Biochemist: The target is an acetyltransferase from Bacillaceae, possibly a single domain of it: MKILKASIKDAGTIAPLFNAYRIFYSQPSDLEGAAQFLKDRLEKEESVIFIAEDEYGAAGFVQLYPSFTSVGMQRIWILNDLFVAEHARGKGVGQKLIDQAVELCRETGAKALNLETSITNKGAQRLYEKNSFVKTEDCFFYSLRI

The starting minibinder is: SEEESEKERLLTSLAYLAAQLFEYAQKGSEKLKKEAANAFENLIEAAEKGDVKKLKKILKKFYKLLKKAFEQKRKQ

Predicted complex (target, then binder):
Amino acid sequence: MKILKASIKDAGTIAPLFNAYRIFYSQPSDLEGAAQFLKDRLEKEESVIFIAEDEYGAAGFVQLYPSFTSVGMQRIWILNDLFVAEHARGKGVGQKLIDQAVELCRETGAKALNLETSITNKGAQRLYEKNSFVKTEDCFFYSLRI
Amino acid sequence: SEEESEKERLLTSLAYLAAQLFEYAQKGSEKLKKEAANAFENLIEAAEKGDVKKLKKILKKFYKLLKKAFEQKRKQ
């Protein structure tokens, strides 16, 4: 198994996994839209994507969005998506993708790697806590729908 | 069992890819449509037999067909 940093030419490799990820979260299938979304993020350099490849094809991916903390005047990264294809689960793919995200943080001098996960997703919570992520409960998160 | 669990995980991955290949191949060449149809028939047969080795080969084939379909669209 091999981890690659994606470029725009890799959108076709990622898109079926990204679309499967969307379907898993109850969205209708839209492979063309999934591919275009990934192309747009990569072309505009609005995300960094790492792909896990196995002997069958794409086994998983992680997508990170750049962000900053103003008071600290430092870069941070948001781990926005982490998905492992069902056939590739239980083989350390999620761990290798997290390791690559941490390496991106080191390479870019980022202060933190932040994420949100569902309170009911115990499997993801265990994976993140195993990797020294600390659950924070000292902030309210507000949203305004536009 | 672990073999039954591996079969289940393979079938789940194949199900997600099958839905996408069906949708995307409809927009492709007649050759791509035929290759997809054959791959679907092989999947049904392998799933009925519980043939894990064949399911793995079909998984690789599904990824290959999806990549081919995507590259054909980029040339248009």

Structural biologist: Every structure and outcome here is computed; none rests on a measured affinity.

Biochemist: The first trial is F40I with K73W. How does it affect affinity?

Structural biologist: Predicted affinity increases, so this becomes the template, the design we build on. In binder helix 3, K73 forms a salt bridge with target E32, whereas W73 lies against target E32, A35 and Q36. The broad ring plausibly buries more surface. Position 40, in helix 2, makes no lasting target contact either way, but neither swap is tested alone.

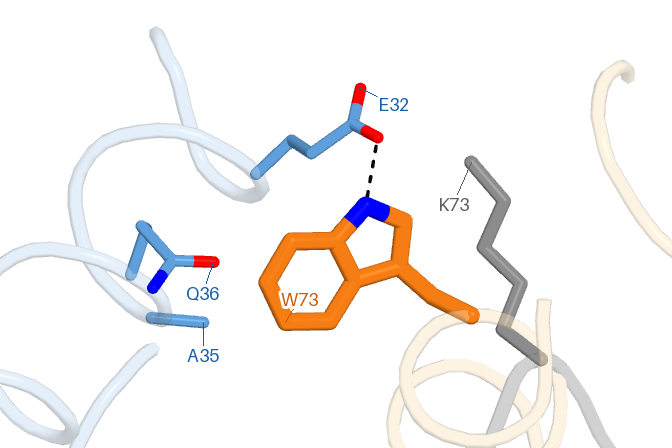
K73W beside target E32, A35 and Q36, with the old side chain gray, the new one orange and target residues blue. In every panel, a dashed line is a polar contact in that particular model; some don't hold up in repeat predictions, and the text doesn't count them.

Biochemist: Is the K60M variant predicted to be the better binder?

Structural biologist: No, it is predicted to be worse. Both side chains rest against target Y56 from helix 3, so the contacts don't explain the loss.

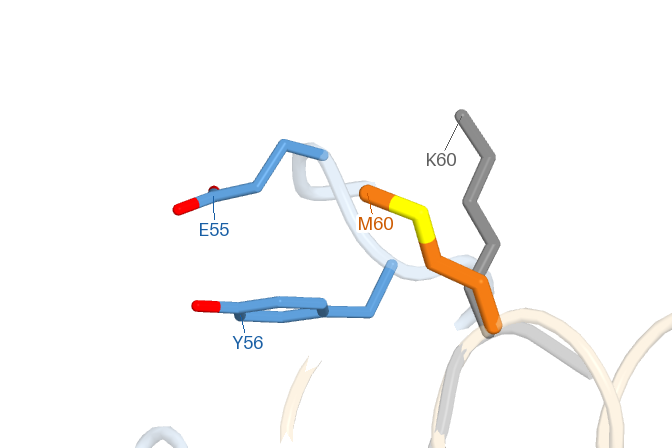
K60M near target E55 and Y56.

Biochemist: Will R9K with K67E let the binder engage more strongly?

Structural biologist: No, less strongly in the model. In helix 1, K9 keeps the arginine's contact with target E86 and adds a hydrogen bond to the target's R89 backbone. In helix 3, E67 loses the lysine's faint touch on target T13. The charge reversal could be responsible, but it isn't isolated.

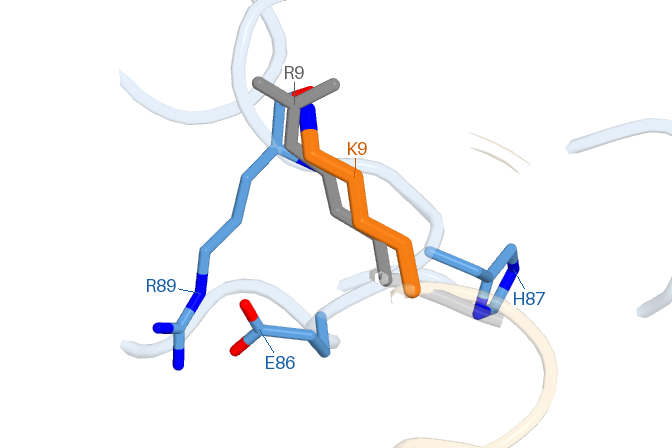
R9K near target E86, H87 and R89.

Biochemist: Are R9G, T12I, F70Y and W73L together harmful or helpful?

Structural biologist: Apparently neither: predicted binding is similar, and the template stays. In helix 1, G9 trades packing on target E86 for a backbone hydrogen bond with target H87, while I12 keeps the threonine's contact with E86. In helix 3, Y70 hydrogen-bonds to target K39, but L73 only grazes target E32. Gains and losses may cancel.

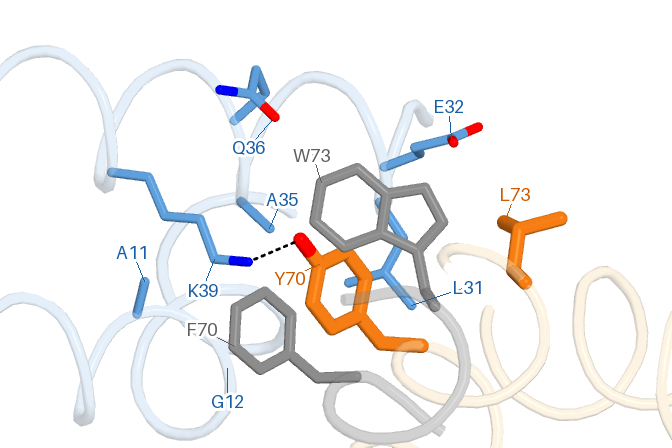
F70Y and W73L near target G12, E32, A35 and K39.

Biochemist: Briefly, what is the expected effect of K56D?

Structural biologist: It is expected to diminish binding sharply. The helix 3 lysine lies against target Y56; with aspartate, no reliable bound arrangement emerges. A short acid probably cannot replace lysine's long hydrocarbon stem against the ring, and target E55 next door might repel it.

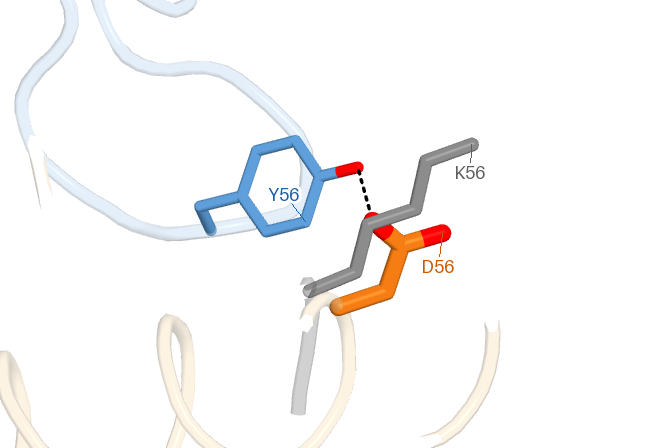
K56D beside target Y56.

Biochemist: Does F70Y alone help or hurt?

Structural biologist: Neither, by prediction, so F70 stays. Both rings sit on target A11, G12 and A35. These small residues leave room for a flat ring, and the hydroxyl seems to add nothing.

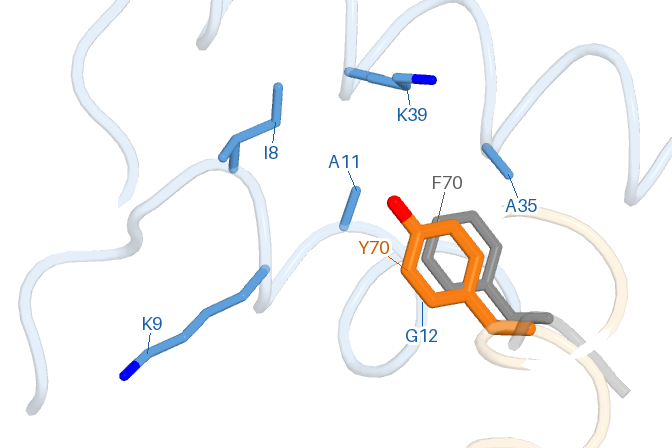
F70Y near target A11, G12 and A35.

Biochemist: Evaluate the effect of L17M with K56I.

Structural biologist: Predicted affinity drops steeply, and the binder has no convincing placement. In the template, L17 in helix 1 just brushes target P16, and K56 leans on target Y56. Given K56D, I suspect position 56 needs lysine's reach or charge, though L17M may contribute.

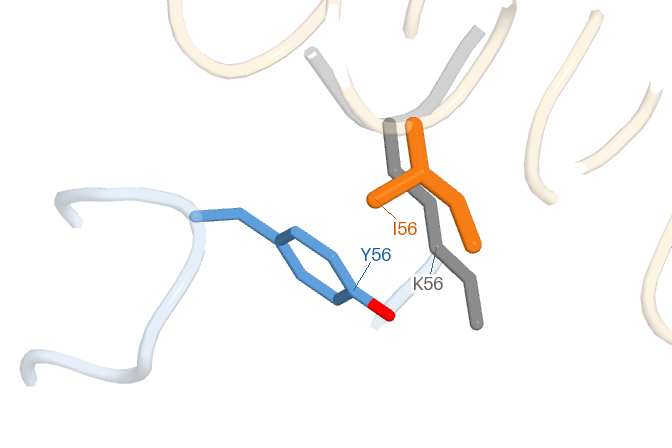
K56I beside target Y56.

Biochemist: Is the variant with R9S, L10S, Q20I and L59Y predicted to bind better?

Structural biologist: No, it is predicted to be far worse, with no dependable model of the complex. The swaps alter binder R9 on target E86, L10 at the edge of target H87, and L59 against target Y56 and H87. Isoleucine also cannot make the side-chain hydrogen bonds that Q20, in helix 1, offers target N19 and the P16 backbone. No single swap can be blamed.

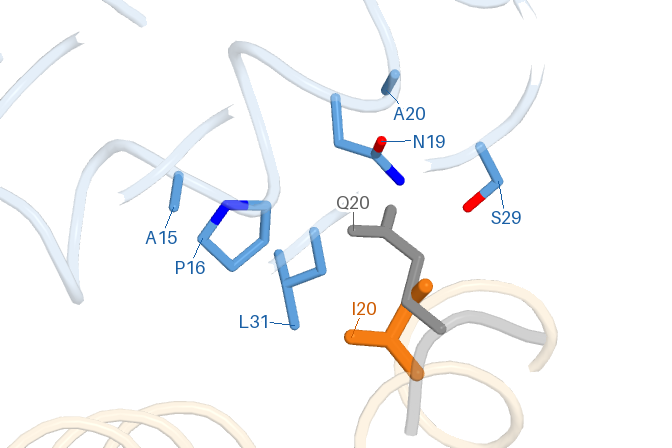
Q20I near target P16, N19, A20 and L31.

Biochemist: Will L10A, Q20E, Y24I and L66F strengthen engagement?

Structural biologist: No, the model has it much weaker. In helix 1, E20 keeps the hydrogen bond to target N19 but loses target P16, and I24 keeps target L31 but loses E32. Binder A10 still skims target H87, and F66, in helix 3, still meets P16. The helix 1 losses may matter, as may binder Y63 leaving target Y56 and H87.

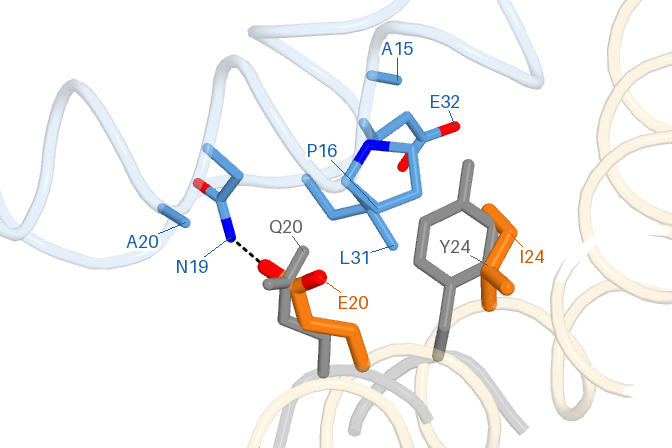
Q20E and Y24I near target P16, N19, L31 and E32.

Biochemist: Is L66F alone harmful or helpful?

Structural biologist: Helpful, the prediction says, and it joins the template. Like leucine, phenylalanine contacts target P16, but aromatic rings pair well with proline, which may explain the gain. Binder L17 now also settles on P16, and binder Y16 touches target I23 and hydrogen-bonds to the A20 backbone. The previous loss therefore probably comes from the accompanying swaps.

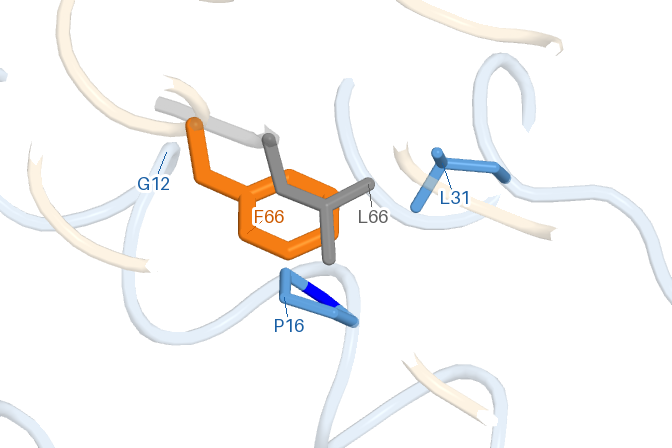
L66F near target G12, P16 and L31.

Biochemist: What should we expect from L10M, Y16V, Y63F and F70L?

Structural biologist: Much weaker predicted binding, with no trustworthy docking. Beyond the change at binder L10, near target H87, this removes the Y16 ring from target A20 and I23, and the F70 ring from the patch around target G12. Y63, in helix 3, hydrogen-bonds to the target's A58 backbone and loses its hydroxyl. The combined loss may simply be too much.

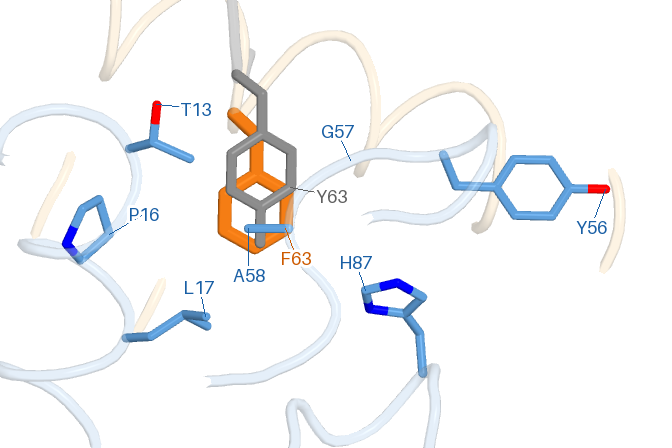
Y63F near target T13, G57 and A58.

Biochemist: Does R9G alone help or hurt?

Structural biologist: It hurts predicted binding. Arginine lies along target E86, whereas glycine hardly reaches E86 or H87 and tends to destabilize helices. Its companion swaps may have masked that cost earlier.

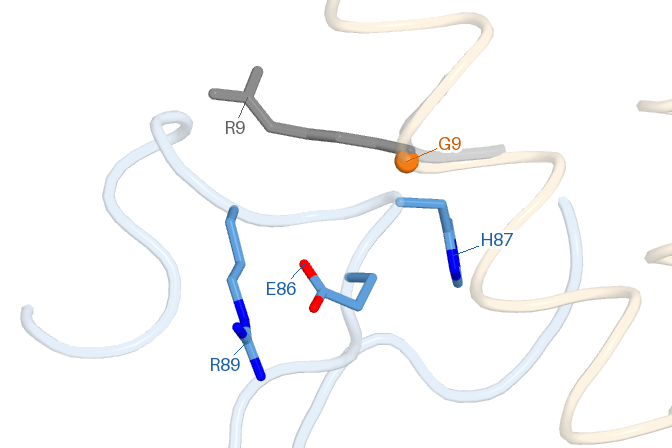
R9G near target E86, H87 and R89.

Biochemist: How do E6L and E35K affect affinity?

Structural biologist: Computed affinity decreases. Neither glutamate holds a stable target contact. L6, in helix 1, just grazes target H87, and K35, in helix 2, stays clear. Binder Y16 loses target I23 and its hydrogen bond to the A20 backbone, so the effect may be indirect.

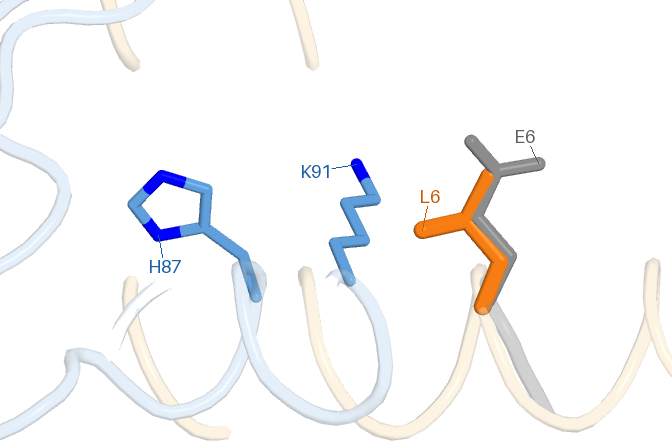
E6L near target H87 and K91.

Biochemist: Is the variant with R9K, S13D, Y16M and Q20M predicted to be better?

Structural biologist: Yes, it is predicted to be better, and all four helix 1 swaps enter the template. K9 touches target H87 as well as E86. D13 preserves serine's hydrogen bonds to H87 and the E86 and H87 backbone, and now nestles against target A85 and E86. M16 keeps only target A20. M20 trades glutamine's hydrogen bonds for packing across target P16, N19, A20 and L31, and binder F66 reaches L31 too. Flexible methionine plausibly suits this largely nonpolar patch, but the credit belongs to the group.

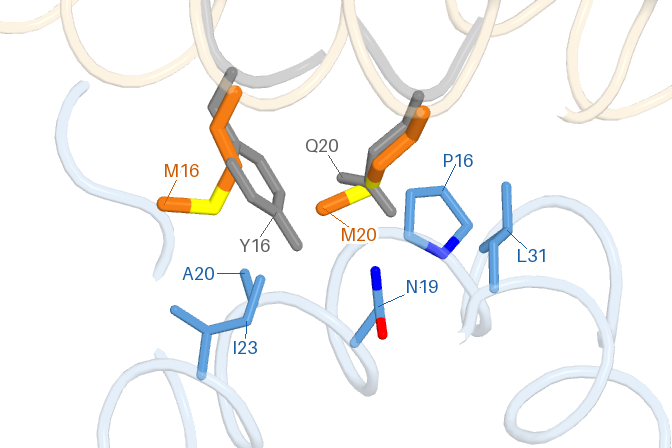
Q20M and Y16M near target P16, N19, A20, I23 and L31.

Biochemist: Will T12I, D13T, M20A and K27N let it engage more strongly?

Structural biologist: No, less strongly, as modelled. In helix 1, I12 still meets target E86, and binder T13 retains the hydrogen bonds but loses target A85. Binder A20 scarcely reaches target P16 and L31, and N27 gives up the salt bridge to target E32. Those shorter side chains are plausible causes.

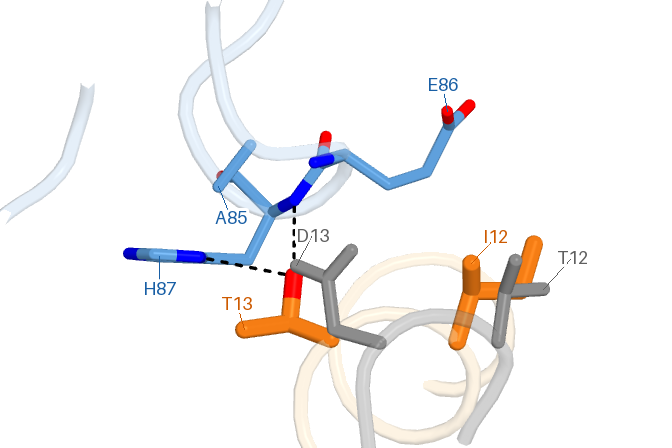
D13T and T12I near target A85, E86 and H87.

Biochemist: Are K9G, T12I, D13T and W73K harmful or helpful?

Structural biologist: Very harmful, by prediction, leaving no credible bound position. The first three alter the residues facing target A85, E86 and H87, while the last removes the ring spanning target E32, A35, Q36 and K39. Disturbing both ends of the interface may explain it.

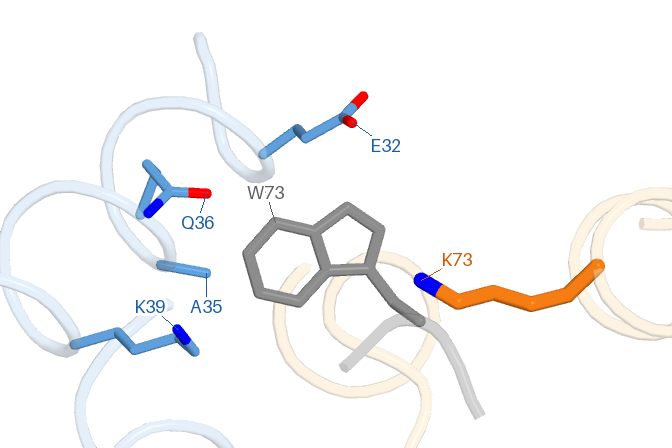
W73K, laid onto the template's pose, near target E32, A35, Q36 and K39.

Biochemist: What is the expected effect of K9G alone?

Structural biologist: It is expected to diminish binding. Lysine's packing on target E86 and H87 dwindles to a faint touch, and binder W73 loses its hydrogen bond to target E32. As with R9G, lost contact or a looser helix could be the reason.

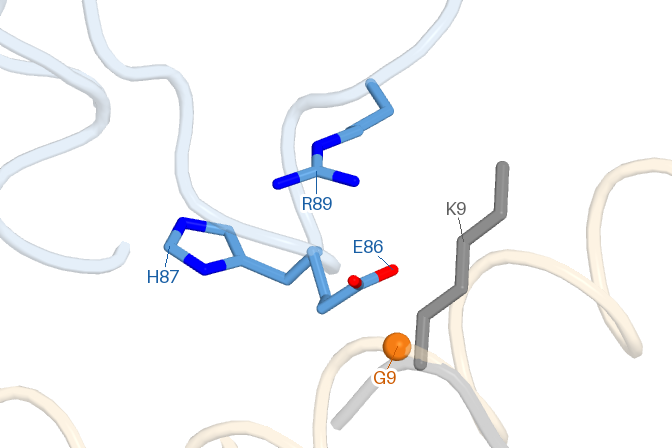
K9G near target E86, H87 and R89.

Biochemist: Which design comes out best overall?

Structural biologist: The template carrying R9K, S13D, Y16M, Q20M, F40I, L66F and K73W. It has a confidently modelled interface and is predicted to bind far better than the start: SEEESEKEKLLTDLAMLAAMLFEYAQKGSEKLKKEAANAIENLIEAAEKGDVKKLKKILKKFYKLFKKAFEQWRKQ

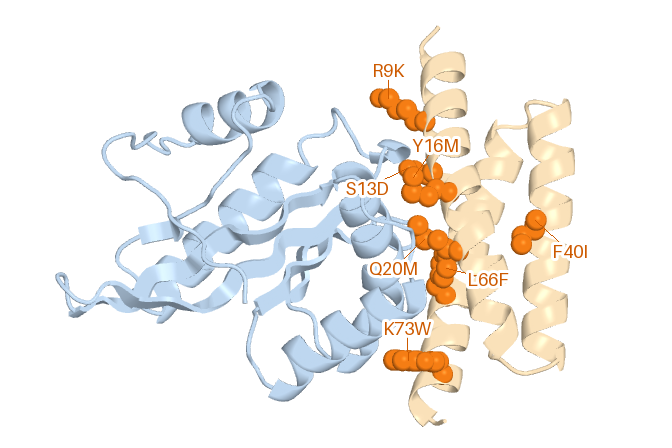
The final complex, with the target pale blue, the binder pale orange and side chains that differ from the start as orange spheres.

Biochemist: What does this target want from a binder?

Structural biologist: The predictions favor an interface built from binder helices 1 and 3. In helix 1, they favor a long basic residue at 9 and a small hydrogen-bonding one at 13, against target E86 and H87. Methionines at 16 and 20 fit around target A20, and K27 pairs with target E32, though these are only tested in combinations.

In helix 3, they favor lysines at 56 and 60 against target Y56, followed by aromatics: Y63 by target G57 and A58, F66 on target P16, phenylalanine or tyrosine at 70 over target G12, and W73 along target E32 to K39. They argue against glycine at 9, aspartate and probably isoleucine at 56, methionine at 60, and shrinking several contact side chains at once.